# Nanobody variants against a THD domain-containing protein

The target is a THD domain-containing protein from Branchiostoma floridae.

Target sequence: MRHKRGHLIIPTDGLYFIYSQLYYRFLNPKQTQSKTYQLIHYTFKQNSYPKPLQIMKSARNTCWSKNVEFGLYTSYQGGVFRLQRGDKIWVAVSNMSMVCLEETSSYFGAFMI

Starting nanobody, numbered sequentially along the chain: QVQLVESGGGLVQAGDSLRLSCAASGLTFSTLFMGWFRQAPGREREFVASIFPNGGPTYGTDSVKGRFAISRDNAKNTMYLQMNSLKPEDTAVYYCAAIPAKGVYFSDLYWGQGTQVTVSS

Predicted complex (target, then binder):
Amino acid sequence: MRHKRGHLIIPTDGLYFIYSQLYYRFLNPKQTQSKTYQLIHYTFKQNSYPKPLQIMKSARNTCWSKNVEFGLYTSYQGGVFRLQRGDKIWVAVSNMSMVCLEETSSYFGAFMI
Amino acid sequence: QVQLVESGGGLVQAGDSLRLSCAASGLTFSTLFMGWFRQAPGREREFVASIFPNGGPTYGTDSVKGRFAISRDNAKNTMYLQMNSLKPEDTAVYYCAAIPAKGVYFSDLYWGQGTQVTVSS
Repeated sequence: MRHKRGHLIIPTDGLYFIYSQLYYRFLNPKQTQSKTYQLIHYTFKQNSYPKPLQIMKSARNTCWSKNVEFGLYTSYQGGVFRLQRGDKIWVAVSNMSMVCLEETSSYFGAFMI
Repeated sequence: QVQLVESGGGLVQAGDSLRLSCAASGLTFSTLFMGWFRQAPGREREFVASIFPNGGPTYGTDSVKGRFAISRDNAKNTMYLQMNSLKPEDTAVYYCAAIPAKGVYFSDLYWGQGTQVTVSS
């Protein structure tokens, strides 16, 4: 399942640098066994074409021992893309409950180059 | 609030190296997404390289990959561009740029005044 947090609308045709950071915080109450978390960080583009296109994907599995109460991880994405006016760009995650939404911890932006 | 000042430009010969600096003033340097652009006479400004705020990855345009390296020192509020194996085609005014890395954000970049780099053959 993917979760979305806002989107950008491209104002004019051109080349853009698109960047995002997701700051994950895992709470792992001391339980019966190690727990594995899958973290997937996506960037999508949608133009007039009906299906969104995945333009960036980062995936990480992390495994926690039962003695560890929490973990931290930062996922970064950045790249240059040719975009058209009206394109919608957004970031999605595999598990939003792990993402810290404080604006300097997790953010998403673009600028024309 | 953000003020960007470039330095380190000059006249060099092909094959030489230079290191540009961008000193930034502001209480939130560590949260700025930053980069370098350049503009040659009669040409449009072009993207050179960018760097995430707090130790994240760097990006460079194809024409400078392997020759230029962007870096930053958050303790000194300074971003750098190490330029190696310089070519006459690298002659340009080099600009430091920054944007706050927060929320969902699309805005104009903050810009410095530029520093001239001239590479003679």

Every structure and binding effect described here is computed, not measured.

## Phe52 to Leu

With Phe52 to Leu, the binder is predicted to hold the target far less firmly than the starting design, which remains the baseline. In CDR2, Phe52 lies against target Tyr19, Ser20, Tyr76 and Tyr107, whereas the leucine variant cannot be placed reliably. Leucine is also hydrophobic, so this tyrosine-rich patch probably needs the size or flat face of the ring.

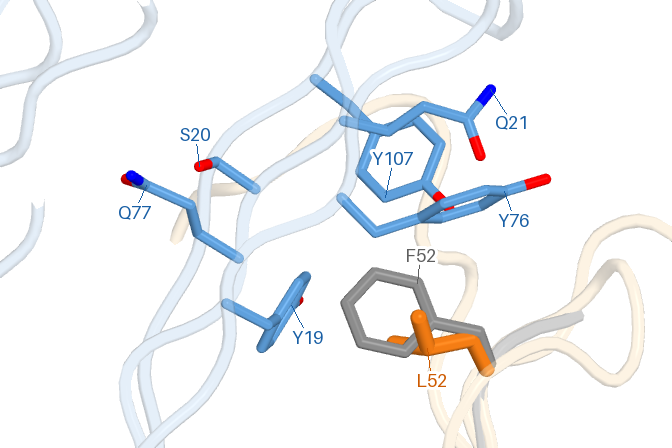
Phe52 to Leu, overlaid on the baseline pose, with the old side chain gray, the new one orange and target residues including Tyr19, Tyr76 and Tyr107 blue. Only one of the repeated predictions is pictured each time, with dashes for its possible hydrogen bonds; some don't hold up in repeat predictions, and the text doesn't count them.

## Ser50 to Met, Phe52 to His, Pro53 to Arg, Gly103 to Gln

Per the model, these changes probably impair recognition severely, leaving no dependable binding geometry. In the baseline, Ser50 grazes target Phe17, Pro53 meets target Tyr107, and Gly103 forms backbone hydrogen bonds with target Glu103 and Phe108. Losing binder Phe52 again is a plausible cause, though it is not isolated here.

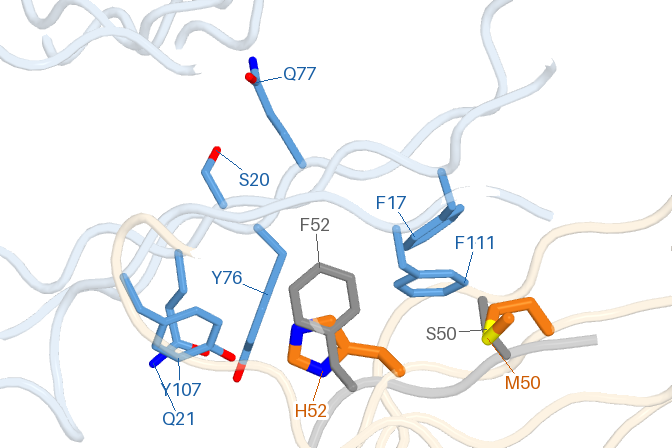
Phe52 to His and Ser50 to Met, near target Phe17, Tyr76 and Tyr107.

## Tyr105 to Phe

The variant carries Tyr105 to Phe in CDR3; predicted affinity falls below the baseline. Tyr105 makes backbone hydrogen bonds with target Phe108 and Ala110, and phenylalanine keeps only the bond to Phe108. The deleted hydroxyl is not part of those bonds, so the effect may come through a shift of the loop.

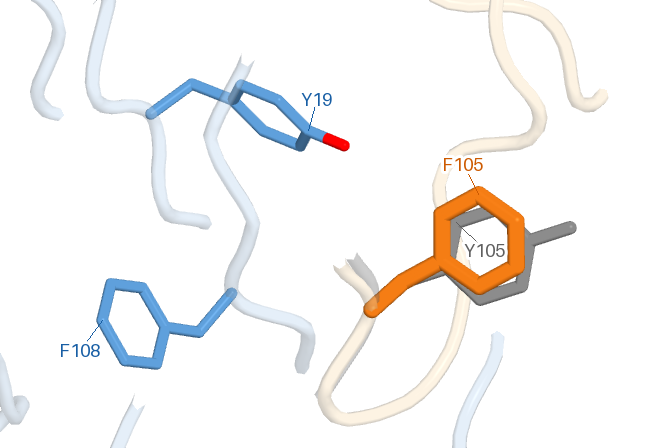
Tyr105 to Phe, beside target Tyr19 and Phe108.

## Tyr59 to Trp, Gly103 to Val, Phe106 to Tyr, Leu109 to Trp

If we introduce these changes, we see much looser modelled binding. Binder Trp59 keeps the contacts with target Phe17 and Gly78 and adds Gln77, while binder Trp109 still meets target Phe111.

The losses cluster in CDR3. Val103 gives up glycine's backbone bonds, Tyr106 keeps target Pro11 but leaves Tyr16 and Ala110, and binder Tyr105 loses its bond to target Phe108. Framework Phe47 also leaves target Phe17. A poorly seated loop probably outweighs the added contact.

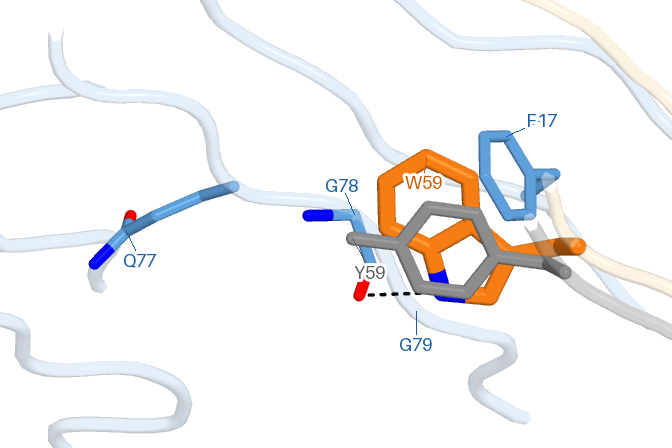
Tyr59 to Trp, beside target Phe17, Gln77 and Gly78.

## Leu109 to Asn

With Leu109 to Asn, the binder is expected to bind far less tightly. Leucine rests on target Phe111, and with asparagine no trustworthy complex emerges. The side chains are similar in size, which suggests that a polar amide is a poor partner for this aromatic ring.

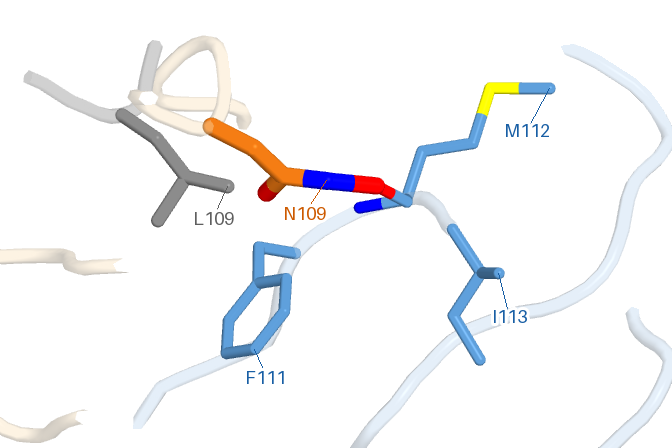
Leu109 to Asn, near target Phe111, Met112 and Ile113.

## Ala101 to Pro, Lys102 to Gly, Leu109 to Pro

With these CDR3 changes, the binder's predicted hold is far weaker and its placement uncertain. The original residues contact target Tyr107, Glu103 and Phe111, respectively. Proline restricts the backbone and removes an amide hydrogen, while glycine adds flexibility, so together they may distort the loop.

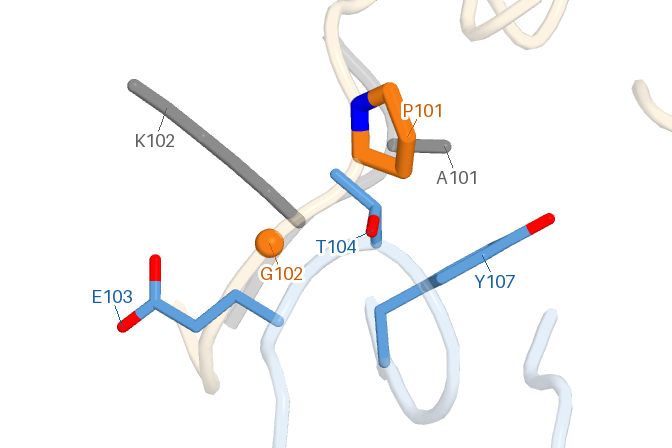
Ala101 to Pro and Lys102 to Gly, near target Glu103, Thr104 and Tyr107.

## Ile99 to Met

Per the model, Ile99 to Met probably impairs recognition. Isoleucine only brushes target Tyr19 and Phe111, and the longer methionine settles against both. However, binder Val104 leaves target Leu8, and binder Tyr105 loses its backbone bond to target Ala110. Closer local packing appears to cost the fit further along CDR3.

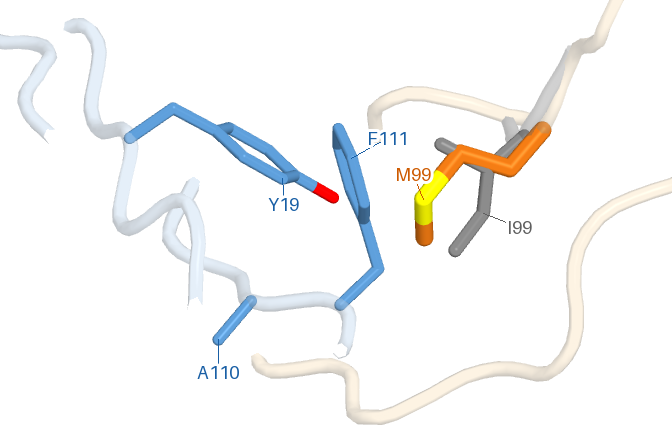
Ile99 to Met, beside target Tyr19, Ala110 and Phe111.

## Phe33 to Trp, Phe52 to Met, Tyr105 to His, Leu109 to Trp

The variant combines these changes; computed affinity drops far below the baseline. In CDR1, Phe33 sits against target Phe17, Tyr19 and Phe111, where tryptophan may be too bulky. The binder also loses its Phe52 ring. With no reliable structure for the variant, the cause stays unresolved.

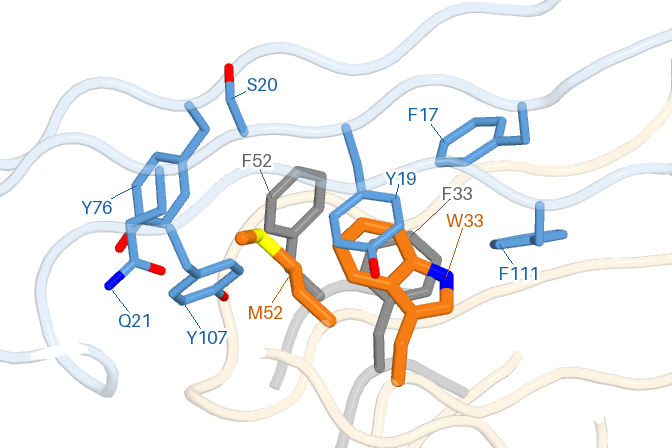
Phe33 to Trp and Phe52 to Met, near target Phe17, Tyr19, Tyr76 and Phe111.

## Lys102 to Trp

If we introduce Lys102 to Trp, predicted binding stays about level. Lysine contacts target Glu103, and tryptophan extends to Thr104 and Tyr107 as well. Binder Ala101 gains a hydrogen bond to target Tyr19, but binder Gly103 loses its backbone bonds and Val104 leaves target Leu8. Gains and losses seem to cancel, and the change is not kept.

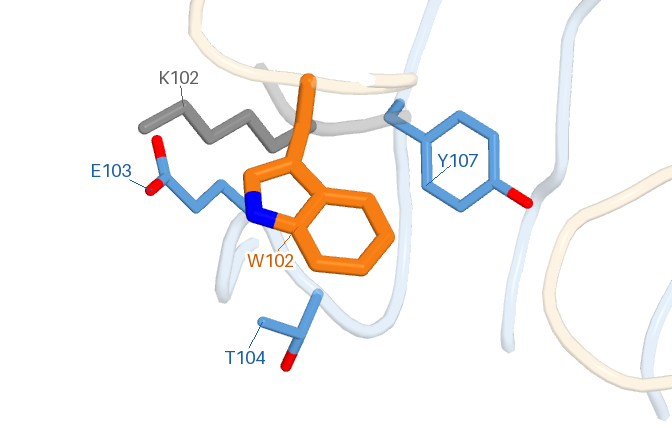
Lys102 to Trp, beside target Glu103, Thr104 and Tyr107.

## Ala101 to Val, Tyr105 to Arg, Ser107 to Asn

With these changes, the binder is expected to bind more tightly, and this variant becomes the baseline. Val101 offers target Tyr107 more nonpolar surface than alanine does. Binder Asn107 lightly touches target Phe111 as well as Ala110, which serine already grazes. Arg105 keeps the backbone bond to target Phe108 but lacks the one to Ala110, just as phenylalanine does at this position. These modest differences do not clearly explain the gain, and no single change can take the credit.

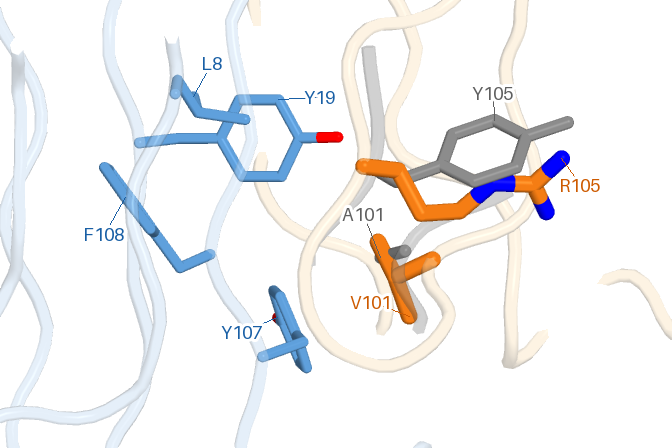
Tyr105 to Arg and Ala101 to Val, near target Leu8, Tyr19, Tyr107 and Phe108.

## Pro57 to Leu, Lys102 to Tyr, Gly103 to Arg

With this set, the binder is predicted to hold the target about as firmly, so the baseline stands. Leu57 loses proline's contact with target Tyr76, and Tyr102 only skims target Glu103 and Tyr107. Arg103 lies against target Glu103 without glycine's backbone bonds, and binder Arg105 loses its bond to target Phe108. New framework contacts, including Phe37 with target Phe17 and Glu44 with target Leu15, may compensate.

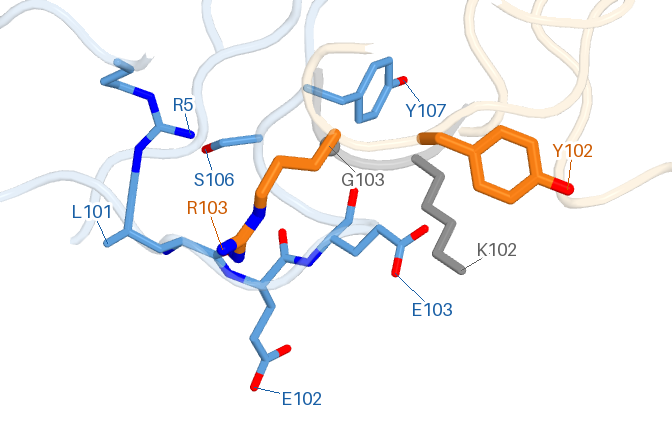
Gly103 to Arg and Lys102 to Tyr, near target Arg5, Glu103 and Tyr107.

## Phe33 to Leu, Val101 to Ala, Lys102 to Gly, Phe106 to Leu

Per the model, this combination probably impairs recognition greatly, and it yields no convincing complex. Every side chain shrinks, including binder Phe106, which spans target Leu8, Pro11, Tyr16 and Ala110 in the baseline. Thinning several contacts while loosening CDR3 with glycine may be too much at once.

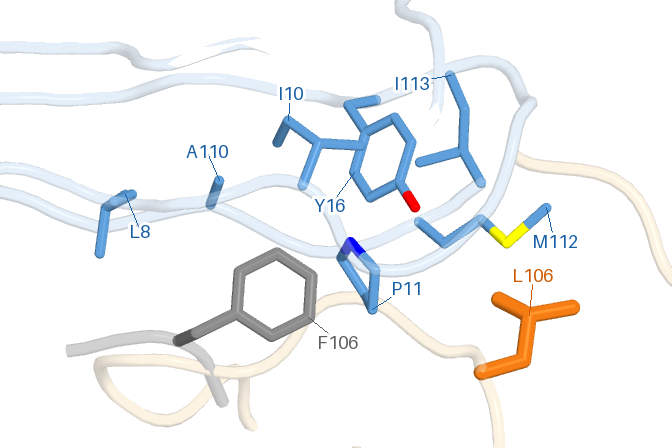
Phe106 to Leu, overlaid on the baseline pose near target Leu8, Pro11, Tyr16 and Ala110.

## Asn54 to Asp

The variant carries Asn54 to Asp in CDR2; predicted affinity rises, and the change joins the baseline. Asparagine has no lasting contact with the target, whereas aspartate rests against target Tyr76 and hydrogen bonds to it. A carboxylate is a strong acceptor for a tyrosine hydroxyl, which likely explains the gain from this lone change.

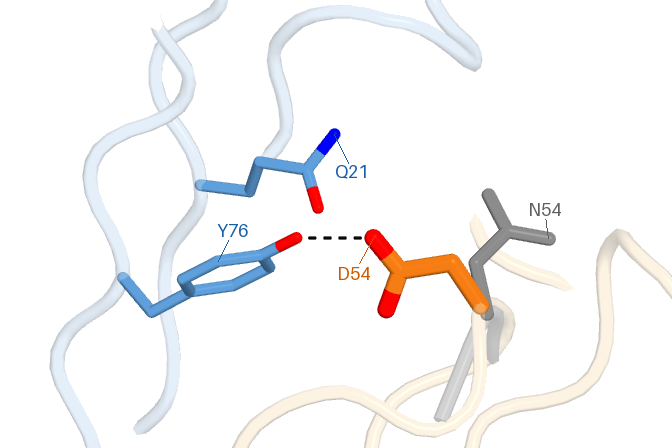
Asn54 to Asp, beside target Gln21 and Tyr76.

## Phe52 to Ile, Asp54 to Glu, Gly103 to Asn, Arg105 to Tyr

If we introduce these changes, modelled binding becomes far looser, with no well-defined pose. In the baseline, binder Phe52 and Asp54 both engage target Tyr76. Binder Gly103 and Arg105 between them bond to the target backbone at Glu103, Phe108 and, once more, Ala110. Disturbing either region could account for the loss.

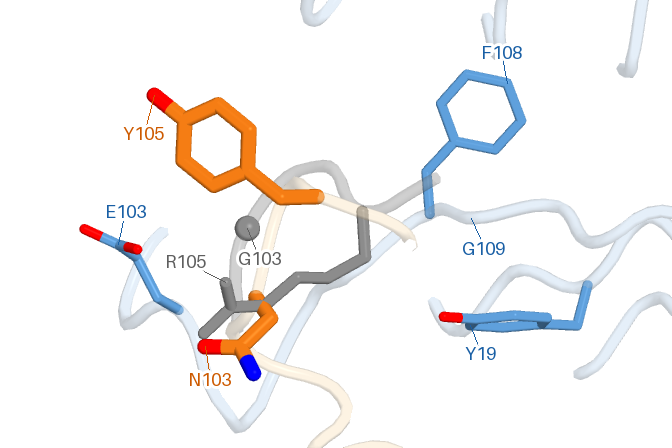
Gly103 to Asn and Arg105 to Tyr, overlaid on the baseline pose near target Tyr19, Glu103 and Phe108.

## Phe33 to Leu, Thr58 to Ile, Ile99 to Val, Phe106 to Leu

With these changes, the binder is expected to bind more tightly, and all are carried forward. Unlike threonine, Ile58 makes steady contact with target Tyr76, Gln77 and Gly78. Val99 retains target Tyr19 and Phe111. The leucines cover less than the rings they replace: Leu33 keeps only target Tyr19, and Leu106 keeps target Pro11 and Ala110.

Elsewhere, binder Phe37 gains target Phe17, and binder Glu44 meets target Leu15 and forms a salt bridge with Arg82. Binder Phe47, Pro53 and Pro57 lose contacts. The pattern suggests that the nanobody reseats itself, though no change is isolated. Both leucines also appear in an earlier, much poorer variant, so the accompanying changes matter.

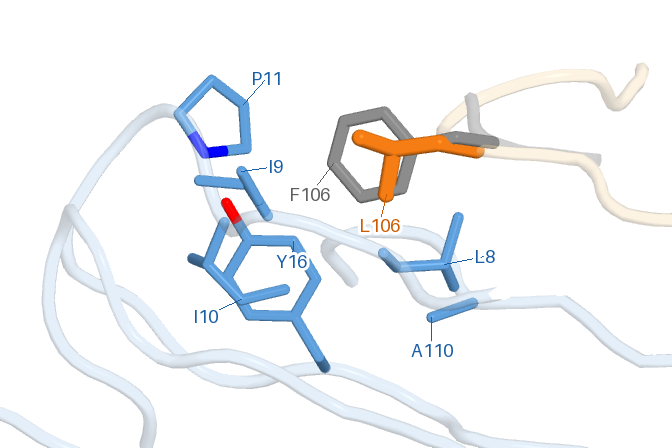
Phe106 to Leu, near target Leu8, Pro11, Tyr16 and Ala110.

## Leu109 to Val

With Leu109 to Val, the binder's predicted hold is about as firm, and leucine stays. Valine still meets target Phe111, while binder Lys102 gains a salt bridge with target Glu103 and Leu106 reaches target Leu8, without clear benefit. Set beside asparagine, this suggests that nonpolar character matters more here than exact length.

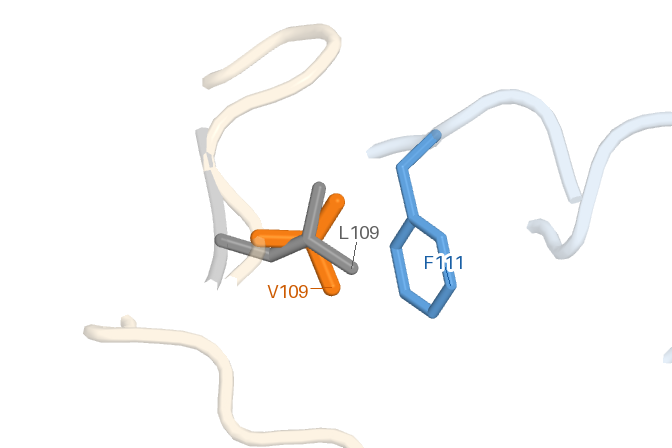
Leu109 to Val, beside target Phe111.

## Ser50 to Phe, Phe52 to Glu, Gly103 to Ile, Leu106 to Ile

Per the model, these changes probably impair recognition sharply, and the binder finds no reliable position. Baseline Phe52 contacts target Ser20, Gln21, Tyr76 and Tyr107, where burying a charged glutamate would likely be costly. Added bulk at binder positions 50 and 103, or altered branching at 106, may contribute.

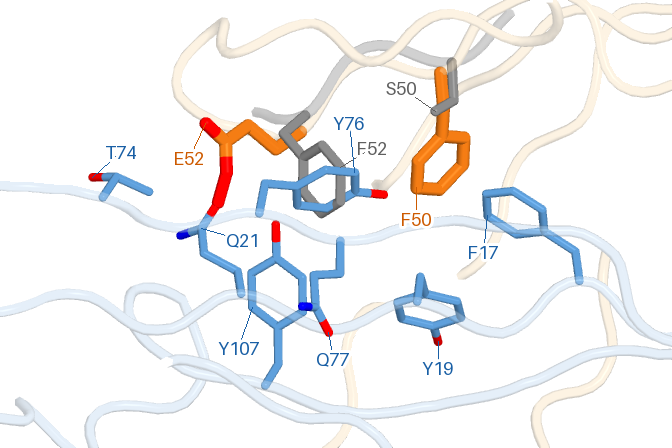
Phe52 to Glu and Ser50 to Phe, near target Phe17, Tyr19, Tyr76 and Tyr107.

## Asp54 to Glu, Lys102 to Phe, Arg105 to Lys, Leu106 to Trp

The variant combines these changes; computed affinity decreases relative to the baseline. Glu54 keeps the charge but loses the hydrogen bond to target Tyr76, perhaps because it is too long. Lys105 loses the backbone bonds to target Phe108 and Ala110. Binder Phe102 adds target Thr104, and Trp106 trades target Pro11 for Leu8, while several framework contacts disappear. The new aromatic packing apparently cannot repay those losses.

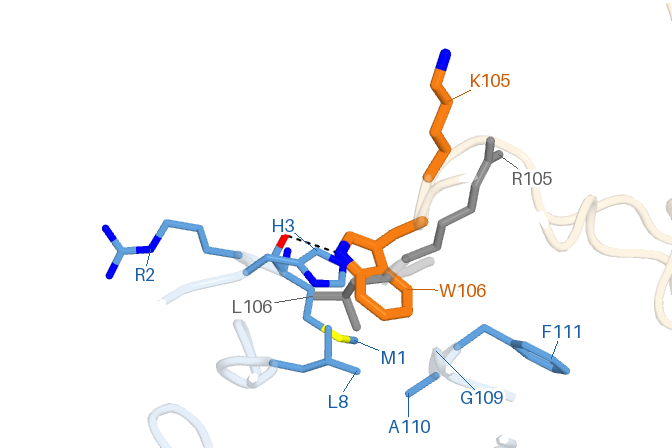
Leu106 to Trp and Arg105 to Lys, near target Leu8, Gly109, Ala110 and Phe111.

## The resulting design

The best design carries Phe33 to Leu, Asn54 to Asp, Thr58 to Ile, Ile99 to Val, Ala101 to Val, Tyr105 to Arg, Phe106 to Leu and Ser107 to Asn. It is predicted to bind far better than the start, with a confidently modelled interface.

Final sequence: QVQLVESGGGLVQAGDSLRLSCAASGLTFSTLLMGWFRQAPGREREFVASIFPDGGPIYGTDSVKGRFAISRDNAKNTMYLQMNSLKPEDTAVYYCAAVPVKGVRLNDLYWGQGTQVTVSS

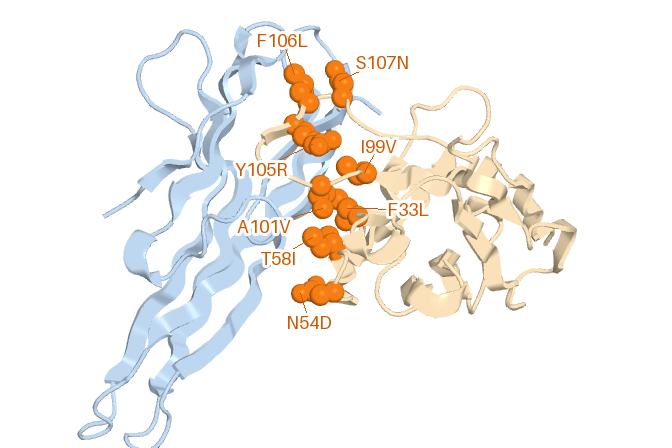
The whole final complex, with the target pale blue, the binder pale orange and side chains that differ from the start as orange spheres.

## What this target wants from a binder

Around target Tyr76, the predictions favor phenylalanine at binder position 52 and a short hydrogen-bond acceptor, aspartate, at 54. Single changes support both. Binder Ile58 adds nonpolar contact nearby, though it is tested only in combination.

Across target Phe17, Tyr19, Tyr107 and Phe111, they favor hydrophobic cover from framework Phe37, Phe47 and Trp111, together with modest aliphatic side chains at binder positions 33, 99, 101 and 109. Binder Glu44 adds a salt bridge to target Arg82.

They also favor a CDR3 whose backbone pairs with target Glu103, Phe108 and Ala110 through binder Gly103, Arg105 and Asn107, with Val104 and Leu106 packing alongside. Glycine is the safest choice at 103, although arginine is tolerated in one combination, and position 102 can accept an aromatic ring.

The predictions argue against replacing binder Phe52, placing a polar residue such as asparagine at 109, and using methionine at 99 or phenylalanine at 105. Extra bulk that gains local contact at the expense of backbone pairing brings no predicted improvement.